# A Two-Helix Minibinder Against an HxlR-Type Helix-Turn-Helix Protein

A proline set within a helix, flanked by leucines and tyrosines, marked this site on an HTH hxlR-type domain-containing protein from Candidatus Bathyarchaeota. The starting design was a 75-residue minibinder with two helices. All structures and binding effects described here were predicted, not measured.

Target: MTPKELKEDLKNLEDNFNFIFQKWSLEILYTLLLKNTAGFGDIKKILEVNSRTLSDKLKMLAKHNYITRKVDSGPPLRVEYSLTRKGKDTVLLALPLLYYSTSV

Starting binder: GYKELAREFQRLKRELRRLARDMGDIVDENLEKNGGKNVDIEELAEKSKPIAEELIKVIEELQEVIKELKEALAQ

Computed backbone of the complex, before any changes:
């Protein structure tokens, strides 16, 4: 690993860290962890979040490679979200810390 | 040196991935016991405690290694 590659890894780590602790990020990932795949309406109902906020967060999570968005163009048109490997690992690592902090 | 620190950084990232897998196994087992739709939060919290303890140690090591790498790369 070159010094340049290492600097990029460190910057990417810092950028992803700051993003994932914004509101709704982990809550969406946790919802998808339990449901494996879910549509927009399912996520909105479960989290009781308004449509614009959810749409913006889903777009940002996809942009940062935490989730994938799949469009099934059959009738009716369906959009489903699921975790990437990065998204799954992220929420799985957050859970033990959250559970630990509530039980000590 | 720099090269030893870079190897330690990669080793700690591998440890994080192992801990994610271990937590995933705990979640999968919990869901299976409860019909695939619900989780037993109390059991998840109890079983995740050893993972959280090890994760905290890995995070502390990462913070130190990252600090030293940033200092080495700045020189």
């Amino acid at each position: 690993m070159t010094p340049k590659e290492l600097k990029e890894d460190l910057k990417n780590l810092e950028d992803n860290f700051n993003f994932i602790f914004q509101k709704w990020s982990l809550e969406i990932l946790y919802t998808l962890l339990l449901k494996n795949t879910a549509g927009f309406g399912d996520i909105k109902k479960i989290l009781e979040v308004n449509s614009r906020t959810l749409s913006d967060k889903l777009k940002m999570l996809a942009k940062h490679n935490y989730i994938t968005r799949k469009v099934d163009s059959g009738p009716p048109l369906r959009v489903e979200y699921s975790l990437t490997r990065k998204g799954k690992d992220t929420v799985l690592l957050a859970l033990p810390l959250l559970y630990y902090s509530t039980s000590v | 040196g720099y090269k030893e620190l870079a190897r330690e950084f990669q080793r700690l990232k591998r440890e994080l991935r192992r801990l994610a897998r271990d937590m995933g196994d705990i979640v999968d087992e919990n869901l299976e016991k409860n019909g695939g739709k619900n989780v037993d939060i109390e059991e998840l919290a109890e079983k995740s405690k050893p993972i959280a303890e090890e994760l905290i140690k890995v995070i502390e090591e990462l913070q130190e290694v990252i600090k030293e790498l940033k200092e080495a790369l700045a020189q």

Each candidate carried changes to the binder and was compared with the baseline, the best design up to that point.

## A20E/L31I

A20E/L31I was predicted to make the binder far less potent than the baseline. In helix 1, A20 had rested against target D89 and L93, and L31 against target L34. The candidate had no reliable pose. A glutamate beside D89 could bring both crowding and repulsion, although L31I may have contributed.

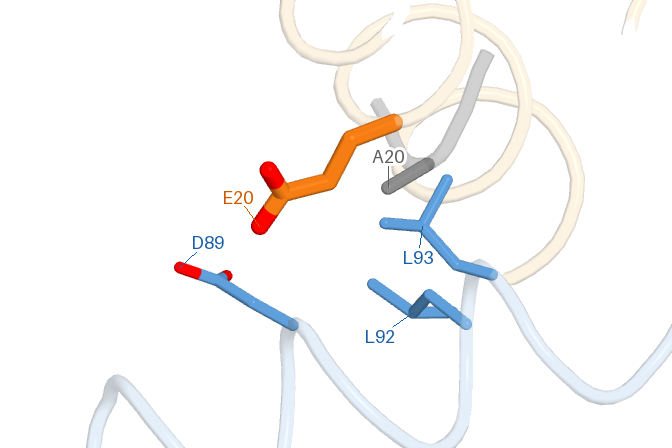
A20E beside target D89, L92 and L93, with the old side chain gray, the new one orange and target residues blue. Here and below, any dashes link polar atoms that lie close in one sampled model; some don't hold up in repeat predictions, and the text doesn't count them.

## Q10R/L16K

With Q10R/L16K, predicted binding was greatly diminished, and the complex could not be modelled with confidence. In helix 1, Q10 had only grazed target M1 and D9, whereas L16 had lain against target L93. Burying a lysine's charge there was a plausible cost.

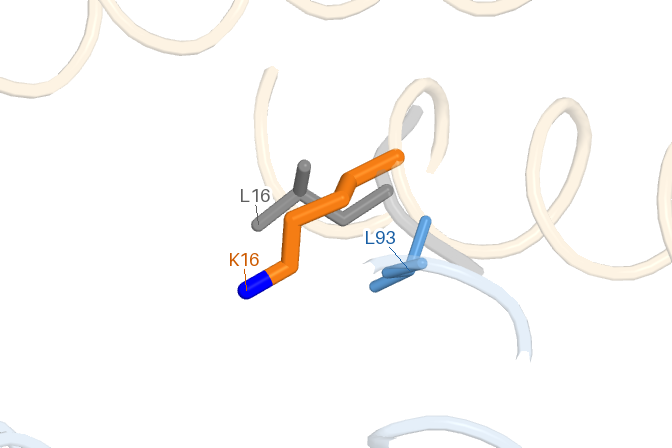
L16K near target L93, with the candidate superimposed on the baseline pose.

## M23Q/L31M

M23Q/L31M amounted to a neutral change in predicted binding. In helix 1, M23 had spanned target L92, L95, P96 and Y99; glutamine kept only L92 and P96. M31 still met target L34. Methionine's wider reach therefore seemed dispensable here. The baseline stayed.

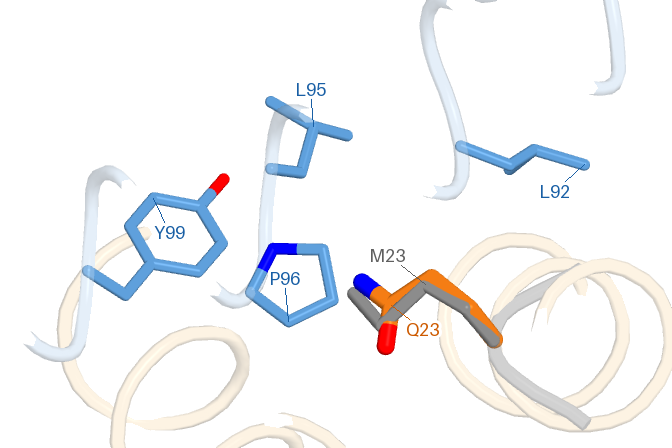
M23Q among target L92, L95, P96 and Y99.

## Y2M/V27I

Set against the baseline, Y2M/V27I was expected to bind more weakly. At the start of helix 1, Y2 had covered target P3 and L6 and hydrogen-bonded to the backbone of target M1. Methionine retained only L6. Residue 27 remained marginal to the interface, so losing the aromatic ring was the likelier cause.

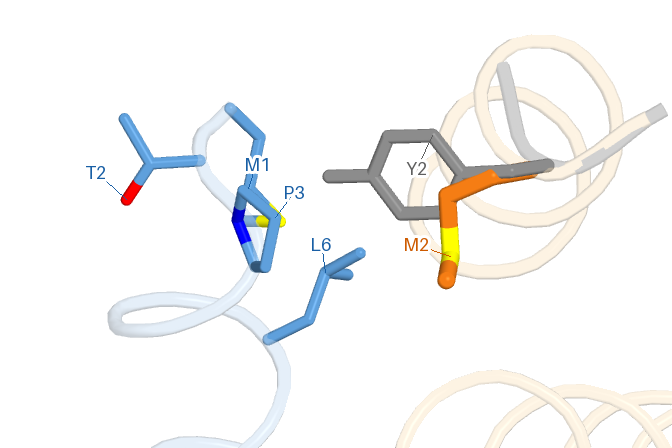
Y2M beside target M1, T2, P3 and L6.

## I51V/I66F

I51V/I66F hurt predicted binding. In helix 2, V51 preserved the contact with target P96, and F66 reached target L13 as well as L10. Binder L73, however, lost target L6, suggesting that the bulkier ring disturbed nearby packing.

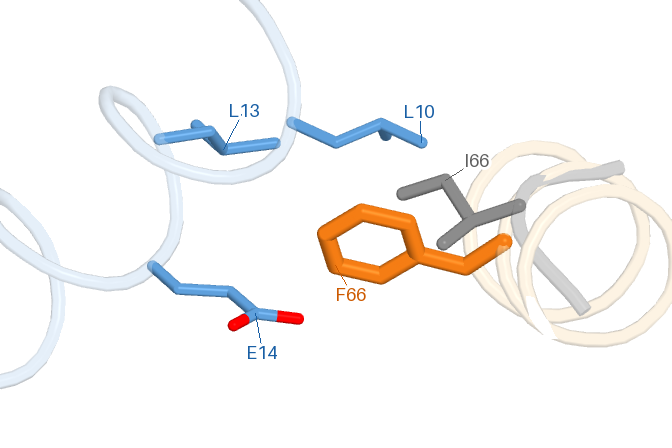
I66F beside target L10, L13 and E14.

## I41F/K70G

Following I41F/K70G, the binder was predicted to bind more weakly, and its placement became uncertain. In helix 2, I41 had brushed target Y30 and Y99, while K70 had formed a salt bridge with target E14. Glycine cannot make that pair and tends to destabilize helices, but the two changes were not separated.

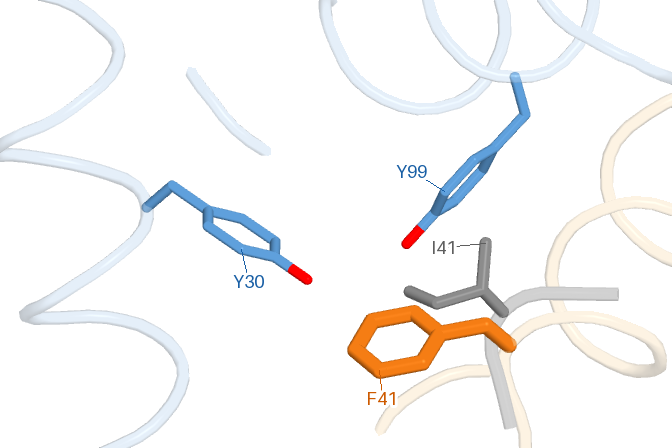
I41F near target Y30 and Y99.

## L16V/K70H

L16V/K70H left the binder far less potent in the prediction, with no dependable pose. Valine shortened the side chain facing target L93, and histidine, usually uncharged, was a poor substitute for lysine opposite target E14. Either could have mattered.

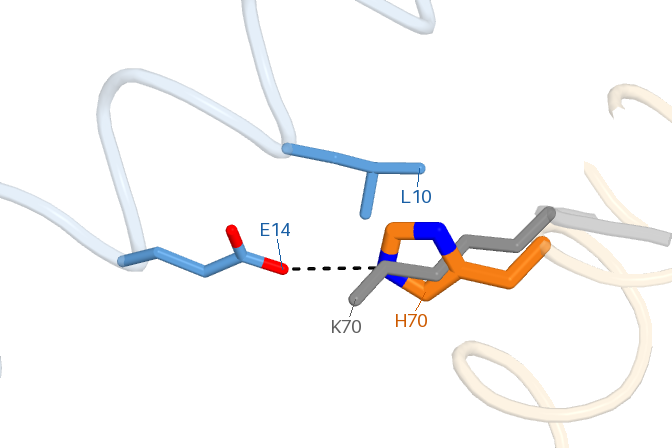
K70H near target L10 and E14.

## Y2W/M23E

In the presence of Y2W/M23E, modelled binding appeared essentially unaffected. W2 lay on target P3 without tyrosine's contacts to target M1 and L6. E23, like the earlier glutamine, kept target L92 and P96, probably through its methylene groups. Neither change was adopted.

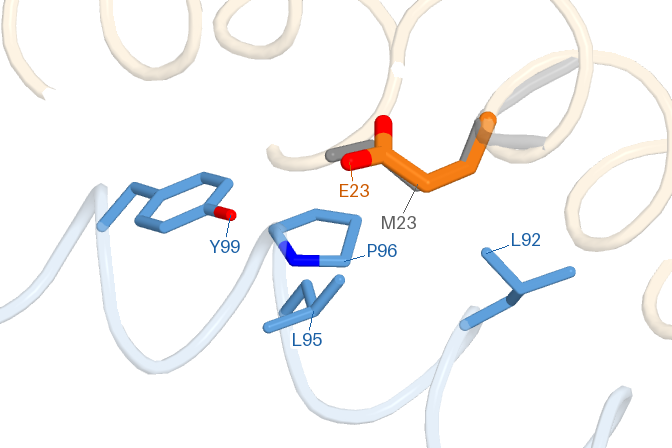
M23E among target L92, L95, P96 and Y99.

## M23H/K70R

The prediction for M23H/K70R was a setback, and no trustworthy pose emerged. A rigid ring may have fitted target L92 and P96 less well than an unbranched chain. Alternatively, arginine may have preserved the charge opposite target E14 without the geometry.

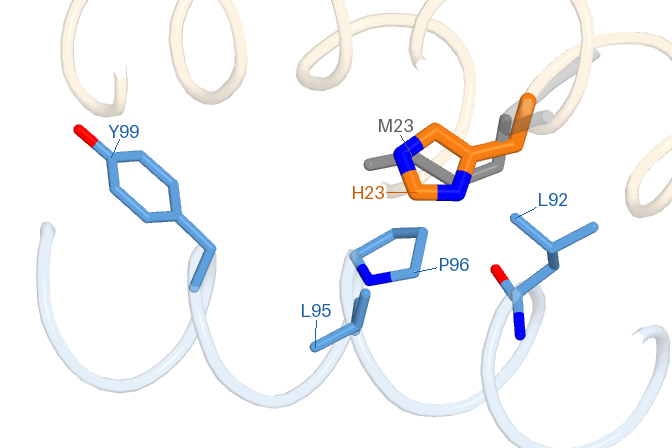
M23H among target L92, L95, P96 and Y99.

## Y2W/K49R

Compared with the baseline, Y2W/K49R was predicted to bind more tightly. This time W2 spread across target T2, P3 and L6, though without the hydrogen bond to M1. In helix 2, K49 had lacked a steady partner, whereas arginine hydrogen-bonded to target S103. Broader packing and the new bond may both have helped. This candidate became the baseline.

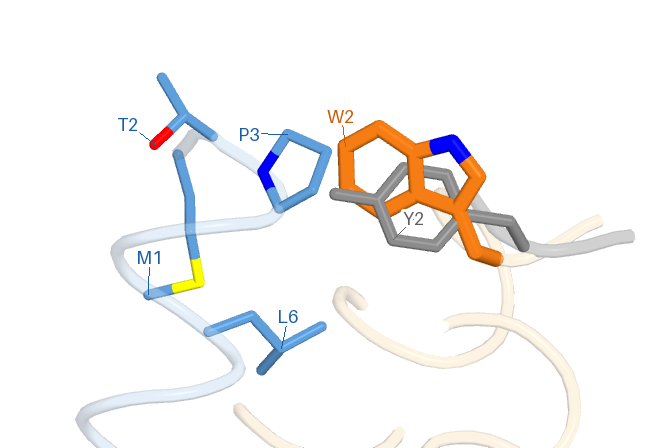
Y2W beside target M1, T2, P3 and L6.

## L31Y/L73Y

L31Y/L73Y badly hurt predicted binding and left the pose unresolved. L31 had by now only skimmed target L34. Near the end of helix 2, L73 had nestled against target P3, L6 and K7, with a backbone hydrogen bond to K7. Tyrosine may have been too large for that niche.

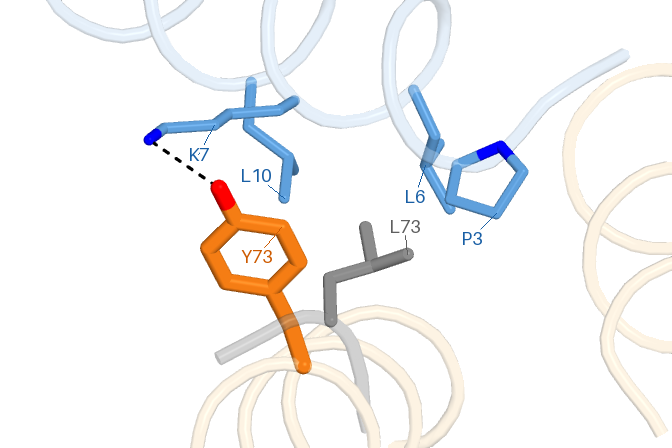
L73Y among target P3, L6, K7 and L10.

## V27L/L55G/I59V

After V27L/L55G/I59V, the binder was expected to bind much more weakly. L27 gained packing with target L33. In helix 2, however, G55 gave up target L93 and L97, V59 lost a faint contact with L97, and binder I56 left target Y100. Stripping nonpolar bulk from this helix probably outweighed the gain.

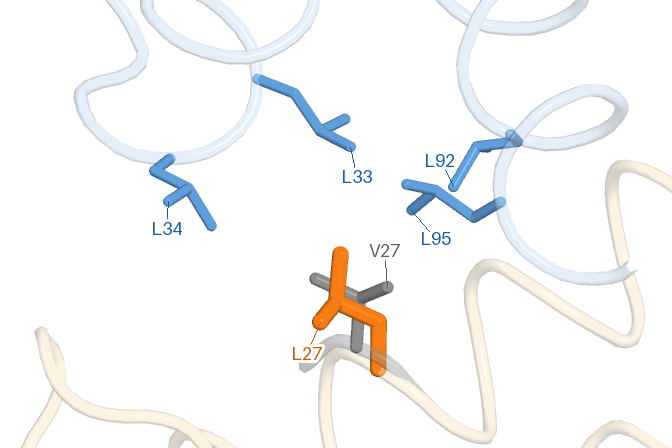
V27L near target L33, L34, L92 and L95.

## L16M/M23S/A52Y

L16M/M23S/A52Y made the binder far less potent by prediction, with no credible pose. A52, in helix 2, had sat against target P96 and Y100, apparently leaving little room for a ring. Serine also shortened residue 23, and methionine reshaped the side chain facing target L93, so the cause remained open.

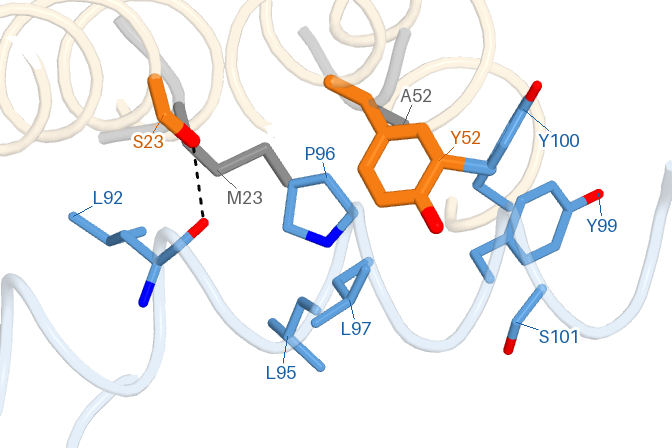
A52Y and M23S near target L92, L95, P96, L97, Y99, Y100 and S101.

## K37R/R49K/A52S

With K37R/R49K/A52S, computed binding was diminished. Loop residue 37 had no lasting target contact in either form. S52 kept target P96 and Y100 and added a hydrogen bond to the P96 backbone, but K49 lost the bond to target S103. That loss, or the cost of burying a hydroxyl, could explain the result.

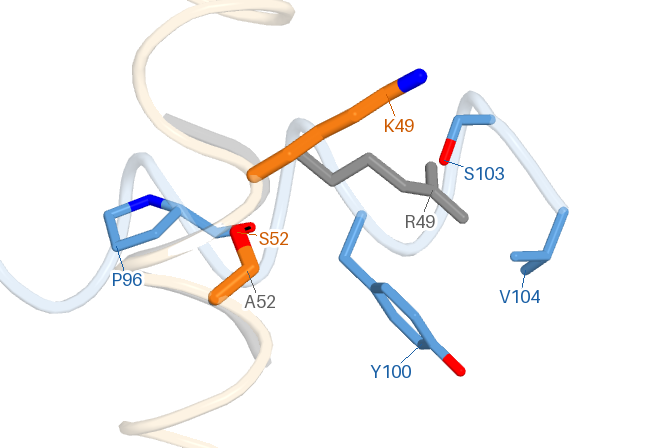
A52S and R49K near target P96, Y100, S103 and V104.

## I41D/I51V

I41D/I51V was a predicted improvement. Aspartate turned a glancing contact into a hydrogen bond with target Y99, whose hydroxyl suits a carboxylate, while V51 stayed on target P96. Elsewhere, binder F9 and Q10 engaged target D9, and binder I66 lost a contact with target L13. Since I51V had also appeared in a weaker candidate, D41 was the likelier contributor. Both changes entered the baseline.

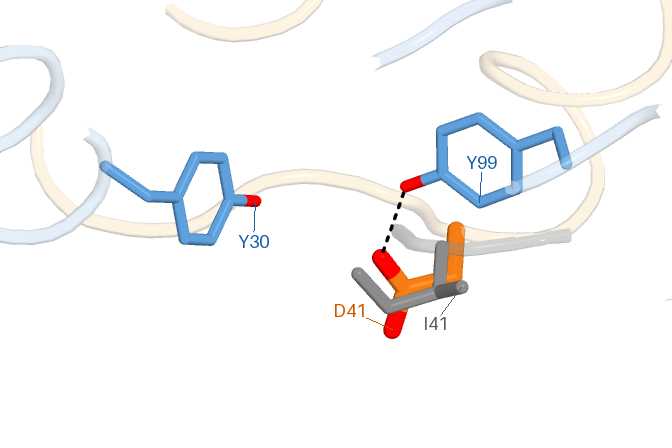
I41D near target Y30 and Y99.

## Q10N/M23Q/R49F

Relative to the new baseline, Q10N/M23Q/R49F was predicted to bind much more weakly. The shorter N10 lost the hydrogen bond to target D9, and Q23 lost target L95. F49 lay against target Y100 and V104, and binder I59 and I66 gained packing, but binder F9 left target D9 and binder D41 no longer bonded to target Y99. The added nonpolar contact apparently could not offset these losses.

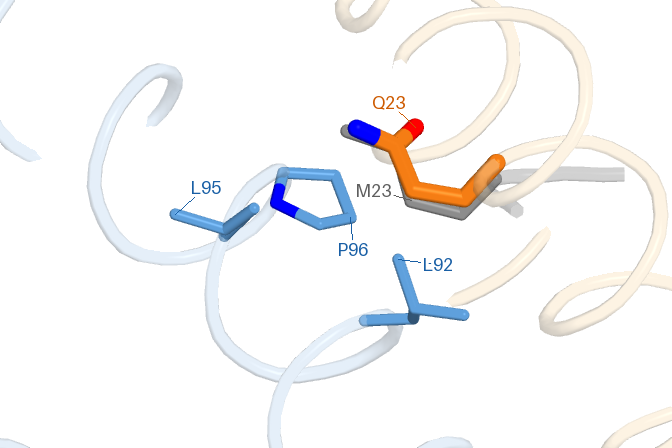
M23Q beside target L92, L95 and P96.

## K3Q/A45G

K3Q/A45G was about neutral for predicted binding. Residue 3, in helix 1, made no persistent target contact before or after. In helix 2, removing the methyl group of A45 loosened its contact with target Y99 at little apparent cost. The baseline was kept.

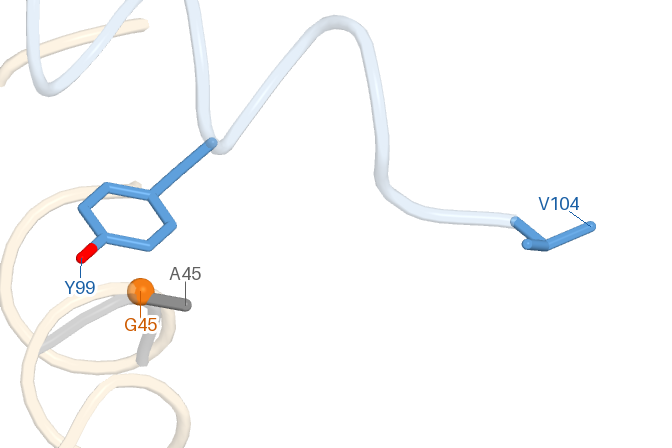
A45G near target Y99 and V104.

## L55M/L73I

Following L55M/L73I, expected binding fell sharply and the pose became unreliable. L55 had fitted against target L93 and L97, and L73 against target P3, L6 and K7. Both replacements were nonpolar and similar in size to leucine, suggesting that shape mattered at one or both positions.

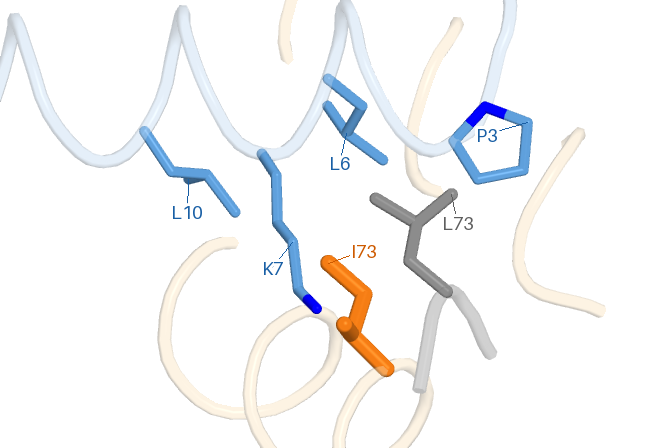
L73I among target P3, L6, K7 and L10.

## F9Y/G24E/K37D

F9Y/G24E/K37D made the binder more potent in the prediction. In helix 1, Y9 kept target L6, D9 and L10, gave up L13, and hydrogen-bonded to D9, while binder Q10 lost its own bond to that residue. G24 had scarcely reached target L92; glutamate lay along target K88 and L92 and formed salt bridges with target R85 and K88. D37, in the loop, only grazed target L34 and K35.

Binder V27 also settled onto target L92, while binder A6 and M23 lost target L6 and L95, respectively. Charge pairing by E24 was a plausible source of the gain, though it was not isolated. All three changes were retained.

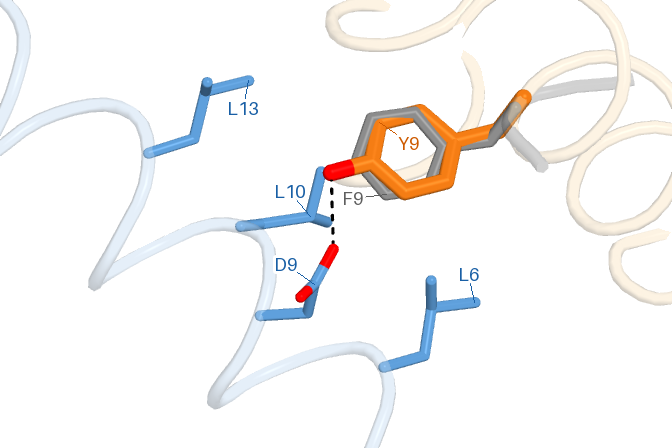
F9Y beside target L6, D9, L10 and L13.

## The Final Design

The best design carried Y2W/F9Y/G24E/K37D/I41D/K49R/I51V. It had a confidently modelled interface and was predicted to bind far better than the starting design.

Final binder: GWKELAREYQRLKRELRRLARDMEDIVDENLEKNGGDNVDDEELAEKSRPVAEELIKVIEELQEVIKELKEALAQ

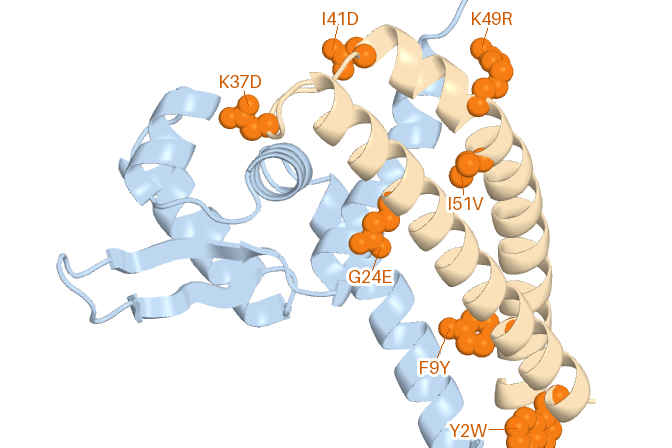
The final complex, with the target pale blue, the binder pale orange and side chains that differ from the start as orange spheres.

## What the Target Favored

The predictions favored close nonpolar packing on two patches. Around target L93, P96, L97 and Y100, this meant small binder residues at 20 and 52, leucine at 55, and valine or isoleucine at 51. Leucine was also favored at 16, since every candidate replacing it fared much worse. Target P3, L6 and L10 were best covered by aromatic residues at binder positions 2 and 9, together with I66, L69 and L73.

Around these patches, the preferred designs matched polar partners: binder Y9 and K13 with target D9, binder E24 with target R85 and K88, binder D41 with target Y99, binder R49 with target S103, and binder K70 with target E14. Binder position 23 accepted methionine, glutamine or glutamate in at least some settings, and positions 3 and 45 appeared tolerant.

Because changes came in groups, the cautions remained inferences. The predictions argued against charge at binder positions 16 and 20, large rings at 52, 66 and 73, glycine at 55, and replacing K70. Even conservative substitutes for L16, L55 and L73 appeared only in candidates predicted to bind far more weakly.